# Redesigning a small binder for a bacterial N-acetyltransferase

Target, an N-acetyltransferase from Pseudoduganella: MYAWRGYAGTHRVEEHPHRVTLFATERGETVGTVTLGFDSAEGLLADADFKDVIDGYRMQGGRVCEITKLAIAPGANSRQTLASLCHVMFIYSHTKHRCTDVFIEVNPRHRRYYETMLGFQCLGEQRINKRVNAPSFLLWTSMDHVAEQIAKLGGTASPTSTVRSLYPHFLPPADAASLTDRLLNKTK

Starting binder, a 68-residue minibinder: MIIEIKKLKSFEDKEKFIEKLVKEYKEELLKDKDFGVYSIIYLPGGKRFKMEIMPLNKDIFIILISQE

Co-folded model of the target and the binder:
Amino acid sequence: MYAWRGYAGTHRVEEHPHRVTLFATERGETVGTVTLGFDSAEGLLADADFKDVIDGYRMQGGRVCEITKLAIAPGANSRQTLASLCHVMFIYSHTKHRCTDVFIEVNPRHRRYYETMLGFQCLGEQRINKRVNAPSFLLWTSMDHVAEQIAKLGGTASPTSTVRSLYPHFLPPADAASLTDRLLNKTK
Amino acid sequence: MIIEIKKLKSFEDKEKFIEKLVKEYKEELLKDKDFGVYSIIYLPGGKRFKMEIMPLNKDIFIILISQE
């Protein structure tokens, strides 16, 4: 195992929340990526600009996480790719790691997409993202909201639907259950 | 499953590595839900990562990389 290459880390270190990177491939090519950040002593990236707001959720017992570095290749399946990444992130963050609140700091031109398609809410006023020196909004949704939308709409997408939501493109219940079992059991 | 791991210097190197794995093991990944779990160790330092490759259908795969 190494493990592999003949080097083995044999001591145990305390686990801390870490950033998790997801990729999506379609027909052998990378078509999407995103980073899921868990809270830790270092906090979230969004704390640089919105710590006061996010601390409000922490003080109420919220287990916060954030979505960063989202990139989706343009194409016929981009909506399905994004929905699939979001569903895996939900399972990993909420079902496995018990996060309750998810944040995303977004460029103003993307704000309405997240509000309309995923049900995020804008928290407070526009600020300057210090990392890129550009305007940003902090958006939030609860994991309970996401769970309700997946349960109601997951796997219901049809070619004729006019519903302005990404949730119909989330995994059908049977596929979601199978994936959930895989993610929970393979970490043992 | 154990994968021989090389030091990956960039995000692009990680993408190419992932694409190669998905293409090479597509049929095994589709048939065996336990196949797509890997341990990755970056040297020097021995930092450990777990990579999970999860087929959604024959065309779309999701890969999750977390630190162990």
């Amino acid at each position: 195992m190494y493990a592999w290459r003949g080097y083995a880390g044999t001591h145990r270190v305390e686990e801390h929340p870490h950033r998790v990177t997801l990729f999506a491939t379609e027909r052998g090519e990378t078509v999407g990526t995103v980073t899921l950040g868990f809270d830790s002593a270092e906090g979230l990236l969004a704390d640089a600009d919105f710590k006061d707001v996010i601390d409000g959720y922490r003080m109420q017992g919220g287990r916060v996480c954030e979505i960063t570095k989202l990139a989706i290749a343009p194409g016929a399946n981009s909506r399905q790719t994004l929905a699939s990444l979001c569903h895996v992130m939900f399972i990993y963050s909420h079902t496995k790691h018990r996060c309750t609140d998810v944040f995303i700091e977004v460029n103003p031109r993307h704000r309405r997409y997240y509000e309309t398609m995923l049900g995020f809410q804008c928290l407070g006023e526009q600020r300057i993202n210090k990392r890129v020196n550009a305007p940003s909004f902090l958006l939030w949704t609860s994991m309970d909201h996401v769970a309700e939308q997946i349960a109601k709409l997951g796997g219901t997408a049809s070619p004729t639907s006019t519903v302005r939501s990404l949730y119909p493109h989330f995994l059908p219940p049977a596929d979601a259950a199978s994936l959930t079992d895989r993610l929970l059991n393979k970490t043992k | 499953m154990i994968i021989e791991i090389k030091k990956l210097k960039s995000f692009e190197d990680k993408e190419k590595f992932i694409e190669k794995l998905v293409k090479e093991y597509k049929e095994e990944l589709l048939k065996d839900k336990d196949f797509g779990v890997y341990s990755i160790i970056y040297l020097p330092g021995g930092k450990r990562f777990k990579m999970e490759i999860m087929p959604l259908n024959k065309d779309i795969f999701i890969i999750l990389i977390s630190q162990e």

Both the structures and the binding effects described here were computed by a model; nothing was measured, and whether any of these designs really binds is unknown.

## The site

The target offers an exposed strand, Val20 to Thr25, flanked by a loop around His11 to Pro17, a helix carrying Ser84, Leu85 and Val88, and a second helix around Leu179 and Arg182. The starting binder laid its last strand, residues 59 to 66, beside the target's strand through backbone hydrogen bonds. Its long helix crossed over the target's Phe23 and Thr30.

Substitutions were tried in small groups, each on the current lead, so credit within a group is usually shared.

## The Arg182 rim and the paired strands

The first mutant, with Ile3Gly, Lys33Pro, Gly36Val and Ile41Val, behaved as a compromised binder in the model's prediction, and the starting design remained the lead. Binder residues 3 and 41 had no lasting contact before or after. Lys33 sat in a loop, where it formed a salt bridge with the target's Asp181 and its backbone hydrogen-bonded to Arg182 and Lys186. Pro33 only grazed Arg182, and Val36 only brushed Lys186. The lost charge pairing may have cost something, but four changes came together.

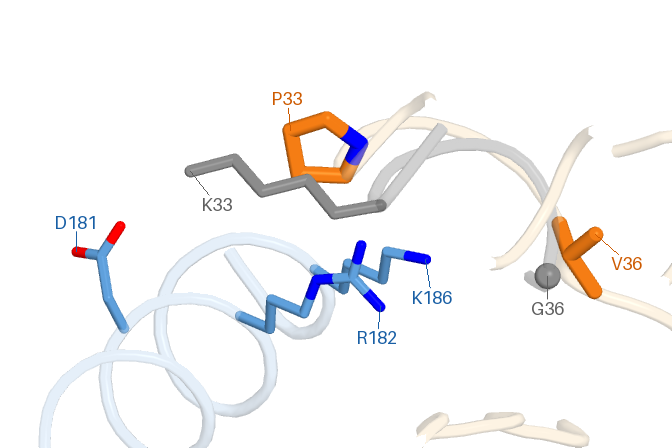
Close-up of Lys33Pro and Gly36Val near the target's Asp181, Arg182 and Lys186, with the old side chains in gray, the new ones in orange and the target's residues in blue. Throughout, dashed lines are the polar contacts of just the one model drawn; the discussion ignores those that don't recur across predictions.

For the Ile5Met, Ile53Thr and Ile65Ala mutant, the predicted strength of binding shrank sharply, and the lead stayed put. Ile65, on the last strand, had rested against the target's Phe23; Ala65 kept its backbone pairing with Thr21 but lost that packing. Residue 53 lost its backbone hydrogen bond to Arg182, while residue 5 touched nothing. The whole pose also shifted. Trimming an oily side chain beside Phe23 probably contributed.

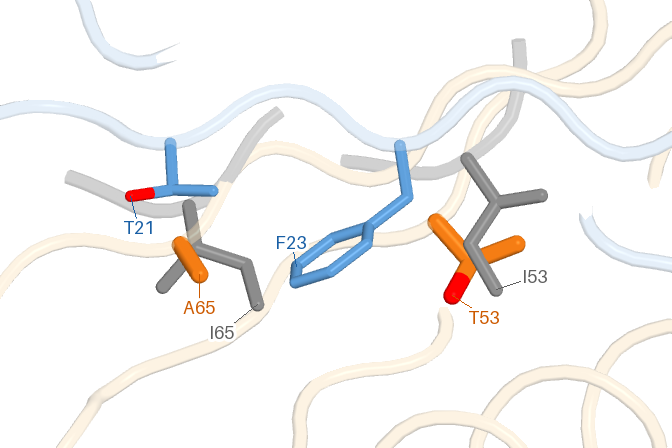
Close-up of Ile65Ala and Ile53Thr with the target's Thr21 and Phe23.

With Glu4Ala, Val22Lys and Ile62Leu, predicted binding weakened severely, and the mutant was dropped. In the lead, Ile62 nestled among the target's Ala24, Leu85 and Val88, Val22 skimmed Thr25, and Glu4 made no lasting contact. The model could not settle on a reliable docked arrangement for the mutant, so there are no new contacts to compare, and the old ones do not explain the size of the drop.

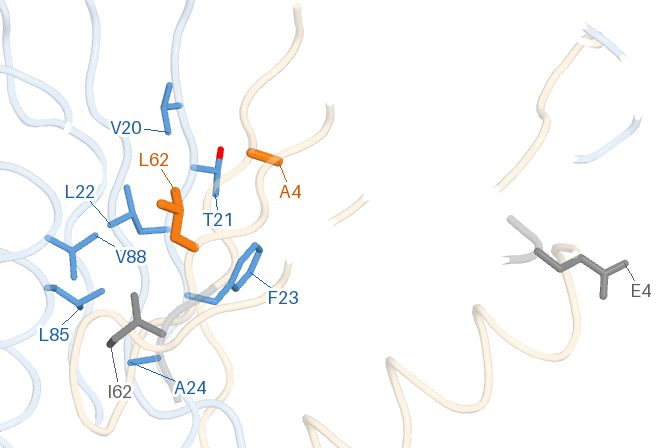
Close-up of Ile62Leu and Glu4Ala, laid onto the earlier design's pose, with the target's Val20 to Ala24, Leu85 and Val88.

Should the binder carry Phe49His, Ile62Val and Ser66Gln, its affinity was predicted to rise, so all three became part of the current lead. Val62 still lay against Leu85 and Val88, exchanging Ala24 for Ser84. Gln66 kept Ser66's contact with the target's Val20 and added a hydrogen bond to Tyr92. His49 brushed Val13 to Glu15, where Phe49 had reached nothing. The longer, polar glutamine probably helped, though the trio was not separated.

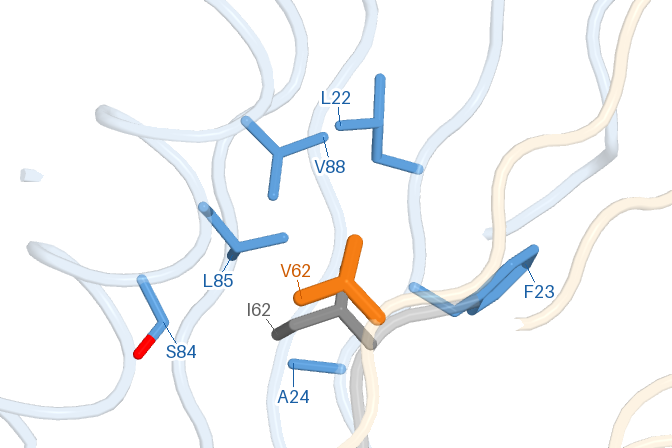
Close-up of Ile62Val with the target's Leu22, Phe23, Ala24, Ser84, Leu85 and Val88.

For Leu29Phe, Leu56Lys and Gln66Met, the model expected binding to fall a long way, and the lead was unchanged. Leu56 had been packed among the target's Ser84, Val88, Leu171 and Leu179; the backbone of Leu29 had hydrogen-bonded to Arg182, and Gln66 to Tyr92. Again no dependable pose emerged. A likely contributor is Lys56, which would put a positive charge into a largely oily pocket.

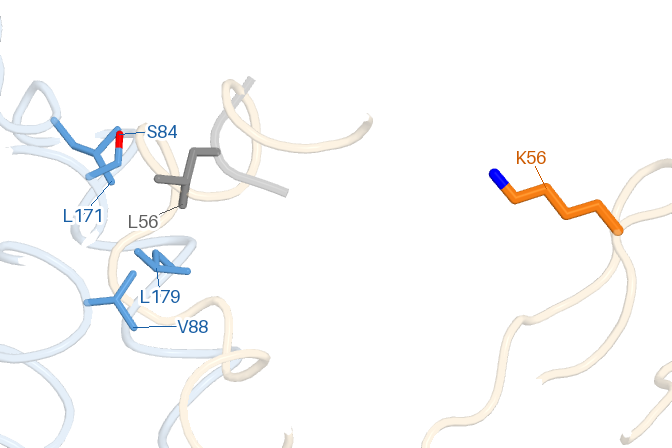
Close-up of Leu56Lys, laid onto the earlier design's pose, with the target's Ser84, Val88, Leu171 and Leu179.

## The binder's helix and the target's loop

Engineered into the current lead, Phe11Thr, Ile18Ala and His49Asp were predicted to loosen binding greatly, and none was kept. On the helix, Phe11 had leaned on the target's Arg12 and Ile18 on Phe23; their smaller replacements reached neither. Asp49 lost even the light touch His49 had with Val13 to Glu15. Lost side-chain surface along the helix is a reasonable explanation, though no single change can be singled out.

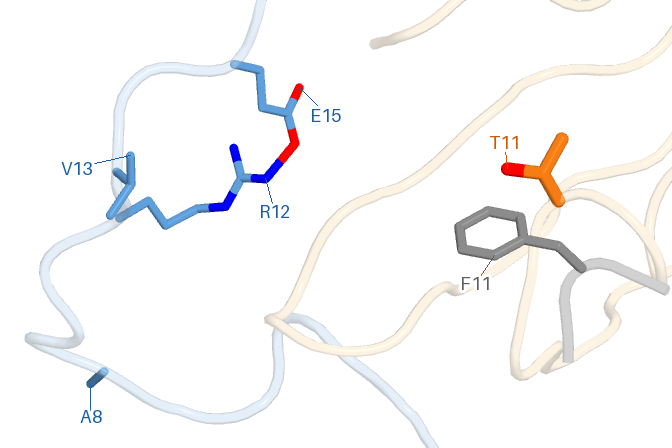
Close-up of Phe11Thr with the target's Ala8, Arg12, Val13 and Glu15.

The mutant with Glu19Trp, Tyr38Asp and Gln67Lys behaved as a badly compromised binder by prediction, leaving the lead as it was. Glu19, on the helix, had hydrogen-bonded to both the side chain and backbone of the target's Thr30; Trp19 lay over Arg27 and Gly28 instead. Lys67 stayed close to His16 but lost Gln67's hydrogen bond to its backbone. Asp38 made only a glancing contact, much as Tyr38 had. The bulk of tryptophan may have suited this spot poorly.

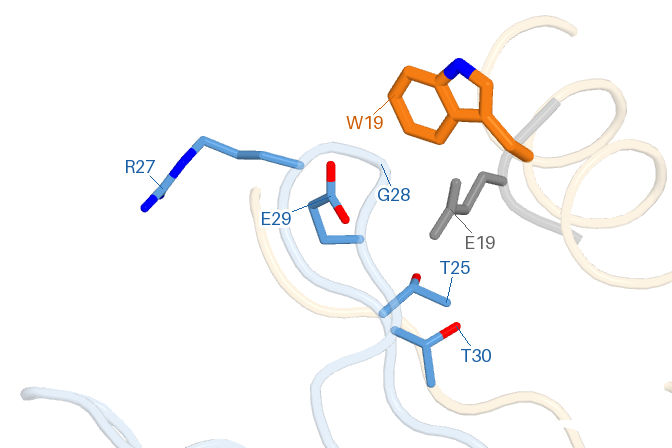
Close-up of Glu19Trp with the target's Thr25, Arg27, Gly28, Glu29 and Thr30.

For the Phe11Tyr, Lys23Arg, Gly45Ser and Leu56Ile mutant, the strength of binding was predicted to grow, and all four changes joined the current lead. Tyr11 and Ser45 each gained a hydrogen bond to the target's Glu15. Ile56 kept Ser84 and Leu171 but gave up Val88 and Leu179, so added contact there does not account for the gain. Residue 23 had no lasting contact either way. The new hydroxyl groups offered suitable partners for a charged glutamate, which probably helped.

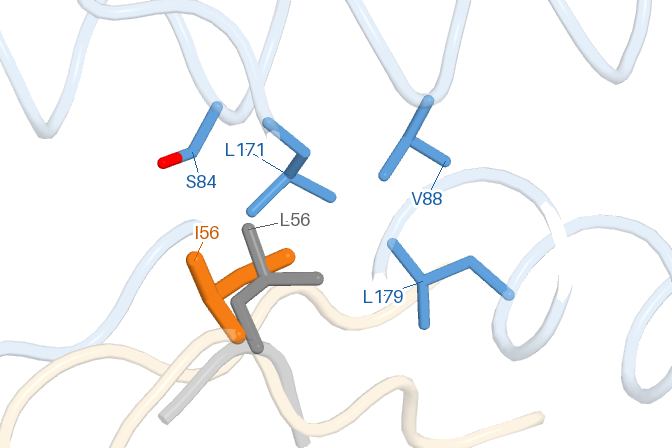
Close-up of Leu56Ile with the target's Ser84, Val88, Leu171 and Leu179.

## The last strand and Thr30

With Ile40Leu, Phe61Trp, Val62Asn and Leu64Val, predicted binding weakened greatly, and the lead held its place. Asn62 gained a hydrogen bond to the target's Ser84 while still touching Leu85 and Val88. Trp61 kept the backbone pairing with Thr25, and Val64 exchanged Val20 for Leu22 while keeping Tyr92. Residue 40 touched nothing. Placing a polar asparagine against Leu85 and Val88 may have cost more than its new hydrogen bond returned.

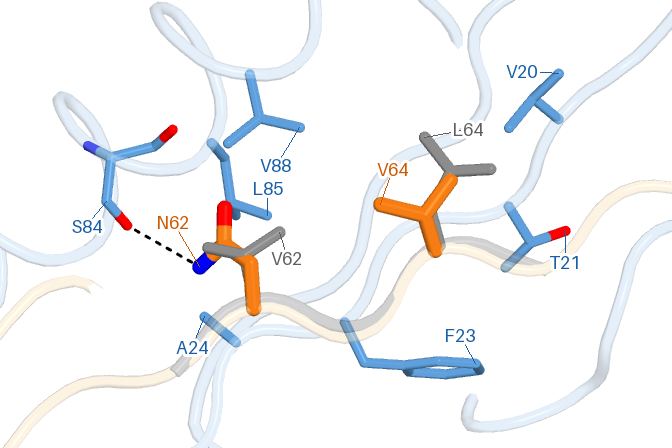
Close-up of Val62Asn and Leu64Val with the target's Val20, Thr21, Phe23, Ala24, Ser84, Leu85 and Val88.

Should the binder carry Glu19Tyr, Arg48Ile and Phe61Met, its affinity was predicted to fall far, so the lead did not change. Tyr19 preserved both hydrogen bonds to the target's Thr30 and added contact with Thr25. Met61 kept its backbone bond to Thr25, and residue 48 remained without a partner. The damage appeared elsewhere: Tyr11 lost its bond to Glu15, and Lys14 its bond to the backbone of His11. Those lost polar contacts may explain part of the fall.

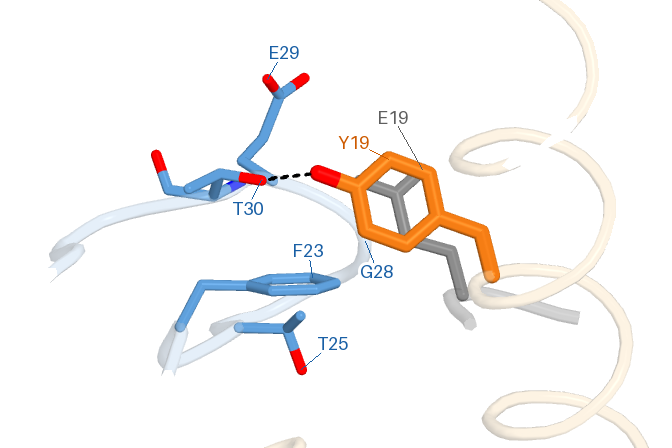
Close-up of Glu19Tyr with the target's Phe23, Thr25, Gly28, Glu29 and Thr30.

## Around Phe23 and back to the rim

For Glu15Ile, Phe35Asp and Leu43Ile, the model expected binding to fall, a plain loss that kept the lead in place. The binder's Ile15 gathered more oily contact than Glu15 had, reaching the target's Trp4, Ala8, Phe23 and Thr30. But Ile43 lost Leu43's packing against Val13 and Glu15, Asp35 lost a backbone hydrogen bond to Arg182, and the pose shifted. The extra oily contact apparently did not make up for these losses.

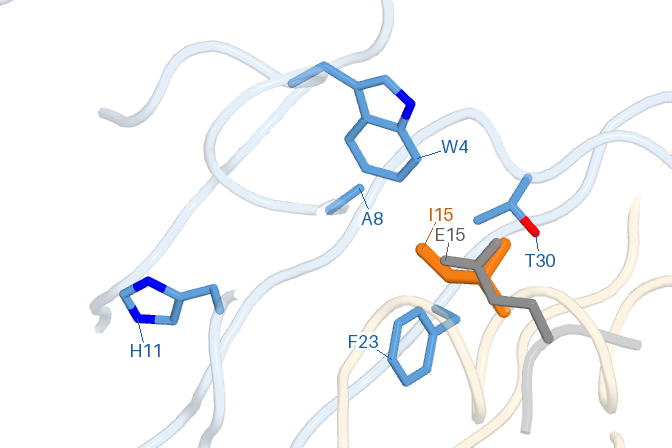
Close-up of Glu15Ile with the target's Trp4, Ala8, His11, Phe23 and Thr30.

Engineered into the current lead, Glu19Leu, Lys33Arg, Gly36Asp and Ile60Leu were predicted to preserve binding, about level with the lead, and were not carried forward. Leu19 gave up both hydrogen bonds to the target's Thr30 but rested against Thr25, Gly28 and Glu29. Arg33 formed a salt bridge with Asp181, and Asp36 another with Lys188. Leu60 stayed against Gln80. The new charge pairs may have offset what was lost at Thr30.

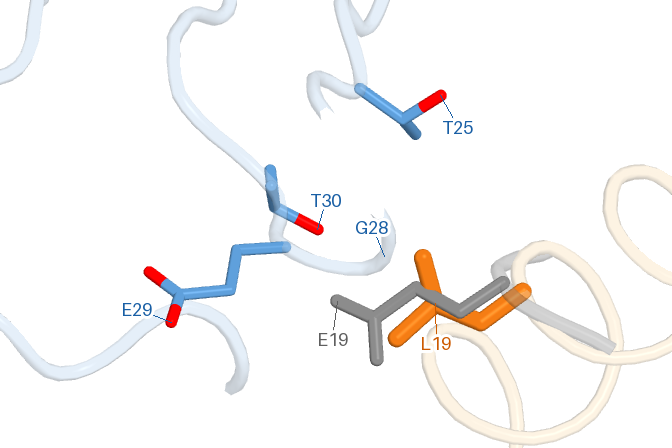
Close-up of Glu19Leu with the target's Thr25, Gly28, Glu29 and Thr30.

The mutant with Gly36Asp, Leu43Met, His49Met and Leu64Tyr behaved as roughly equivalent to the current lead in prediction, and the lead was retained. Tyr64 kept the target's Val20 and Tyr92 and added Leu22 and Leu183. Asp36 formed salt bridges with Arg182 and Lys186, Met43 repeated Leu43's contacts, and Met49 settled against Glu15. The contacts do not show why these additions brought no predicted gain.

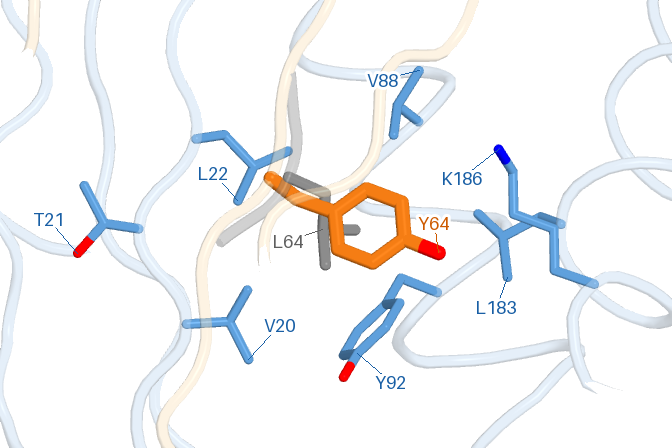
Close-up of Leu64Tyr with the target's Val20, Thr21, Leu22, Val88, Tyr92, Leu183 and Lys186.

For the Ile18Met, Lys33Pro and Phe35Leu mutant, the predicted strength of binding grew, and all three changes entered the current lead. Met18 kept the target's Phe23 and also reached Thr30. Pro33 retained the backbone hydrogen bond to Arg182, while residue 35 lost its own. Lys33Pro had appeared in a weaker mutant, but there the lysine had a salt bridge with Asp181 to lose; in this lead it had none. Methionine's longer oily side chain plausibly helped at position 18.

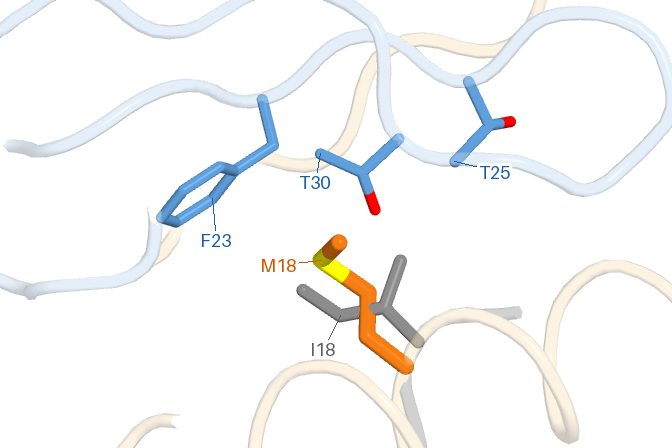
Close-up of Ile18Met with the target's Phe23, Thr25 and Thr30.

With Tyr11Asn, Glu12Asp, Lys47Pro and Gln66Met, predicted binding weakened greatly, and the lead stood. Asn11 kept the hydrogen bond to the target's Glu15 but lost Tyr11's packing against His11, Arg12 and Val13. Asp12, one carbon shorter, lost Glu12's hydrogen bond to His11. Met66 still lay against Val20 and Tyr92 but no longer hydrogen-bonded to Tyr92. Pro47 had no lasting contact. The missing aromatic surface at position 11 is one likely cost among several.

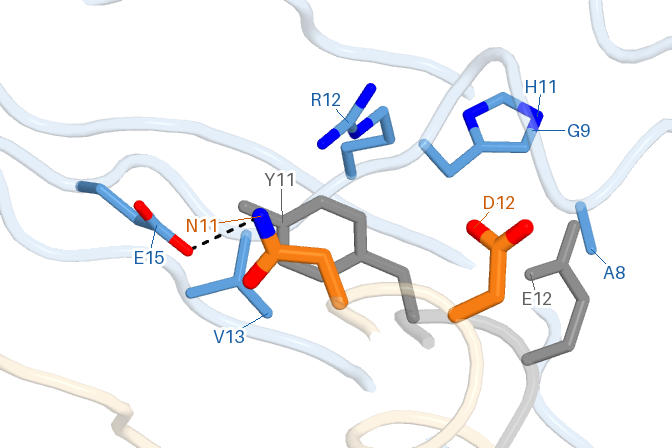
Close-up of Tyr11Asn and Glu12Asp with the target's Ala8, Gly9, His11, Arg12, Val13 and Glu15.

## The final design

The best design overall was therefore the one carrying Ile18Met, Lys33Pro and Phe35Leu on top of the earlier gains, with predicted binding far better than the start's.

Final binder: MIIEIKKLKSYEDKEKFMEKLVREYKEELLKDPDLGVYSIIYLPSGKRHKMEIMPINKDIFVILIQQE

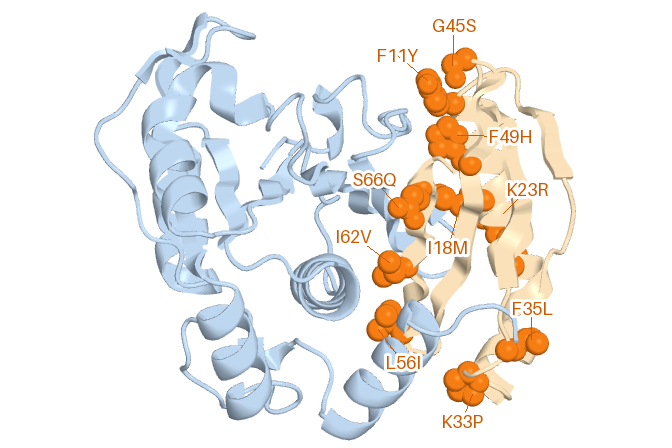
The whole final complex, with the target in pale blue, the binder in pale orange and the side chains that differ from the start shown as orange spheres.

## What this target wants from a binder

The predictions favor a last strand that pairs with the target's Thr21, Phe23 and Thr25 through its backbone, with oily side chains on it. Position 62 suits a compact valine against Leu85 and Val88; leucine and asparagine there both came in much weaker groups. Position 65 should probably stay large and oily. Position 64 tolerated tyrosine. At position 66, glutamine can reach both Val20 and Tyr92, and methionine appeared only in much weaker mutants.

On the helix, position 11 favors tyrosine, which combines an aromatic face for the loop with a hydrogen bond to Glu15; threonine and asparagine fared badly in their groups. Position 18 wants a long oily side chain over Phe23, not alanine. Position 19 is subtler: tryptophan and tyrosine both came with large losses, yet leucine was tolerated without any hydrogen bond to Thr30. Glutamate remains a sound choice there, not a proven necessity.

Position 56 should stay oily, and lysine is best avoided. At the Arg182 rim, proline at position 33 was compatible with improvement once the salt bridge to Asp181 was gone, while aspartate at 36 formed new salt bridges without a predicted gain. Since nearly every lesson comes from grouped changes, each is best treated as a lead to test one substitution at a time.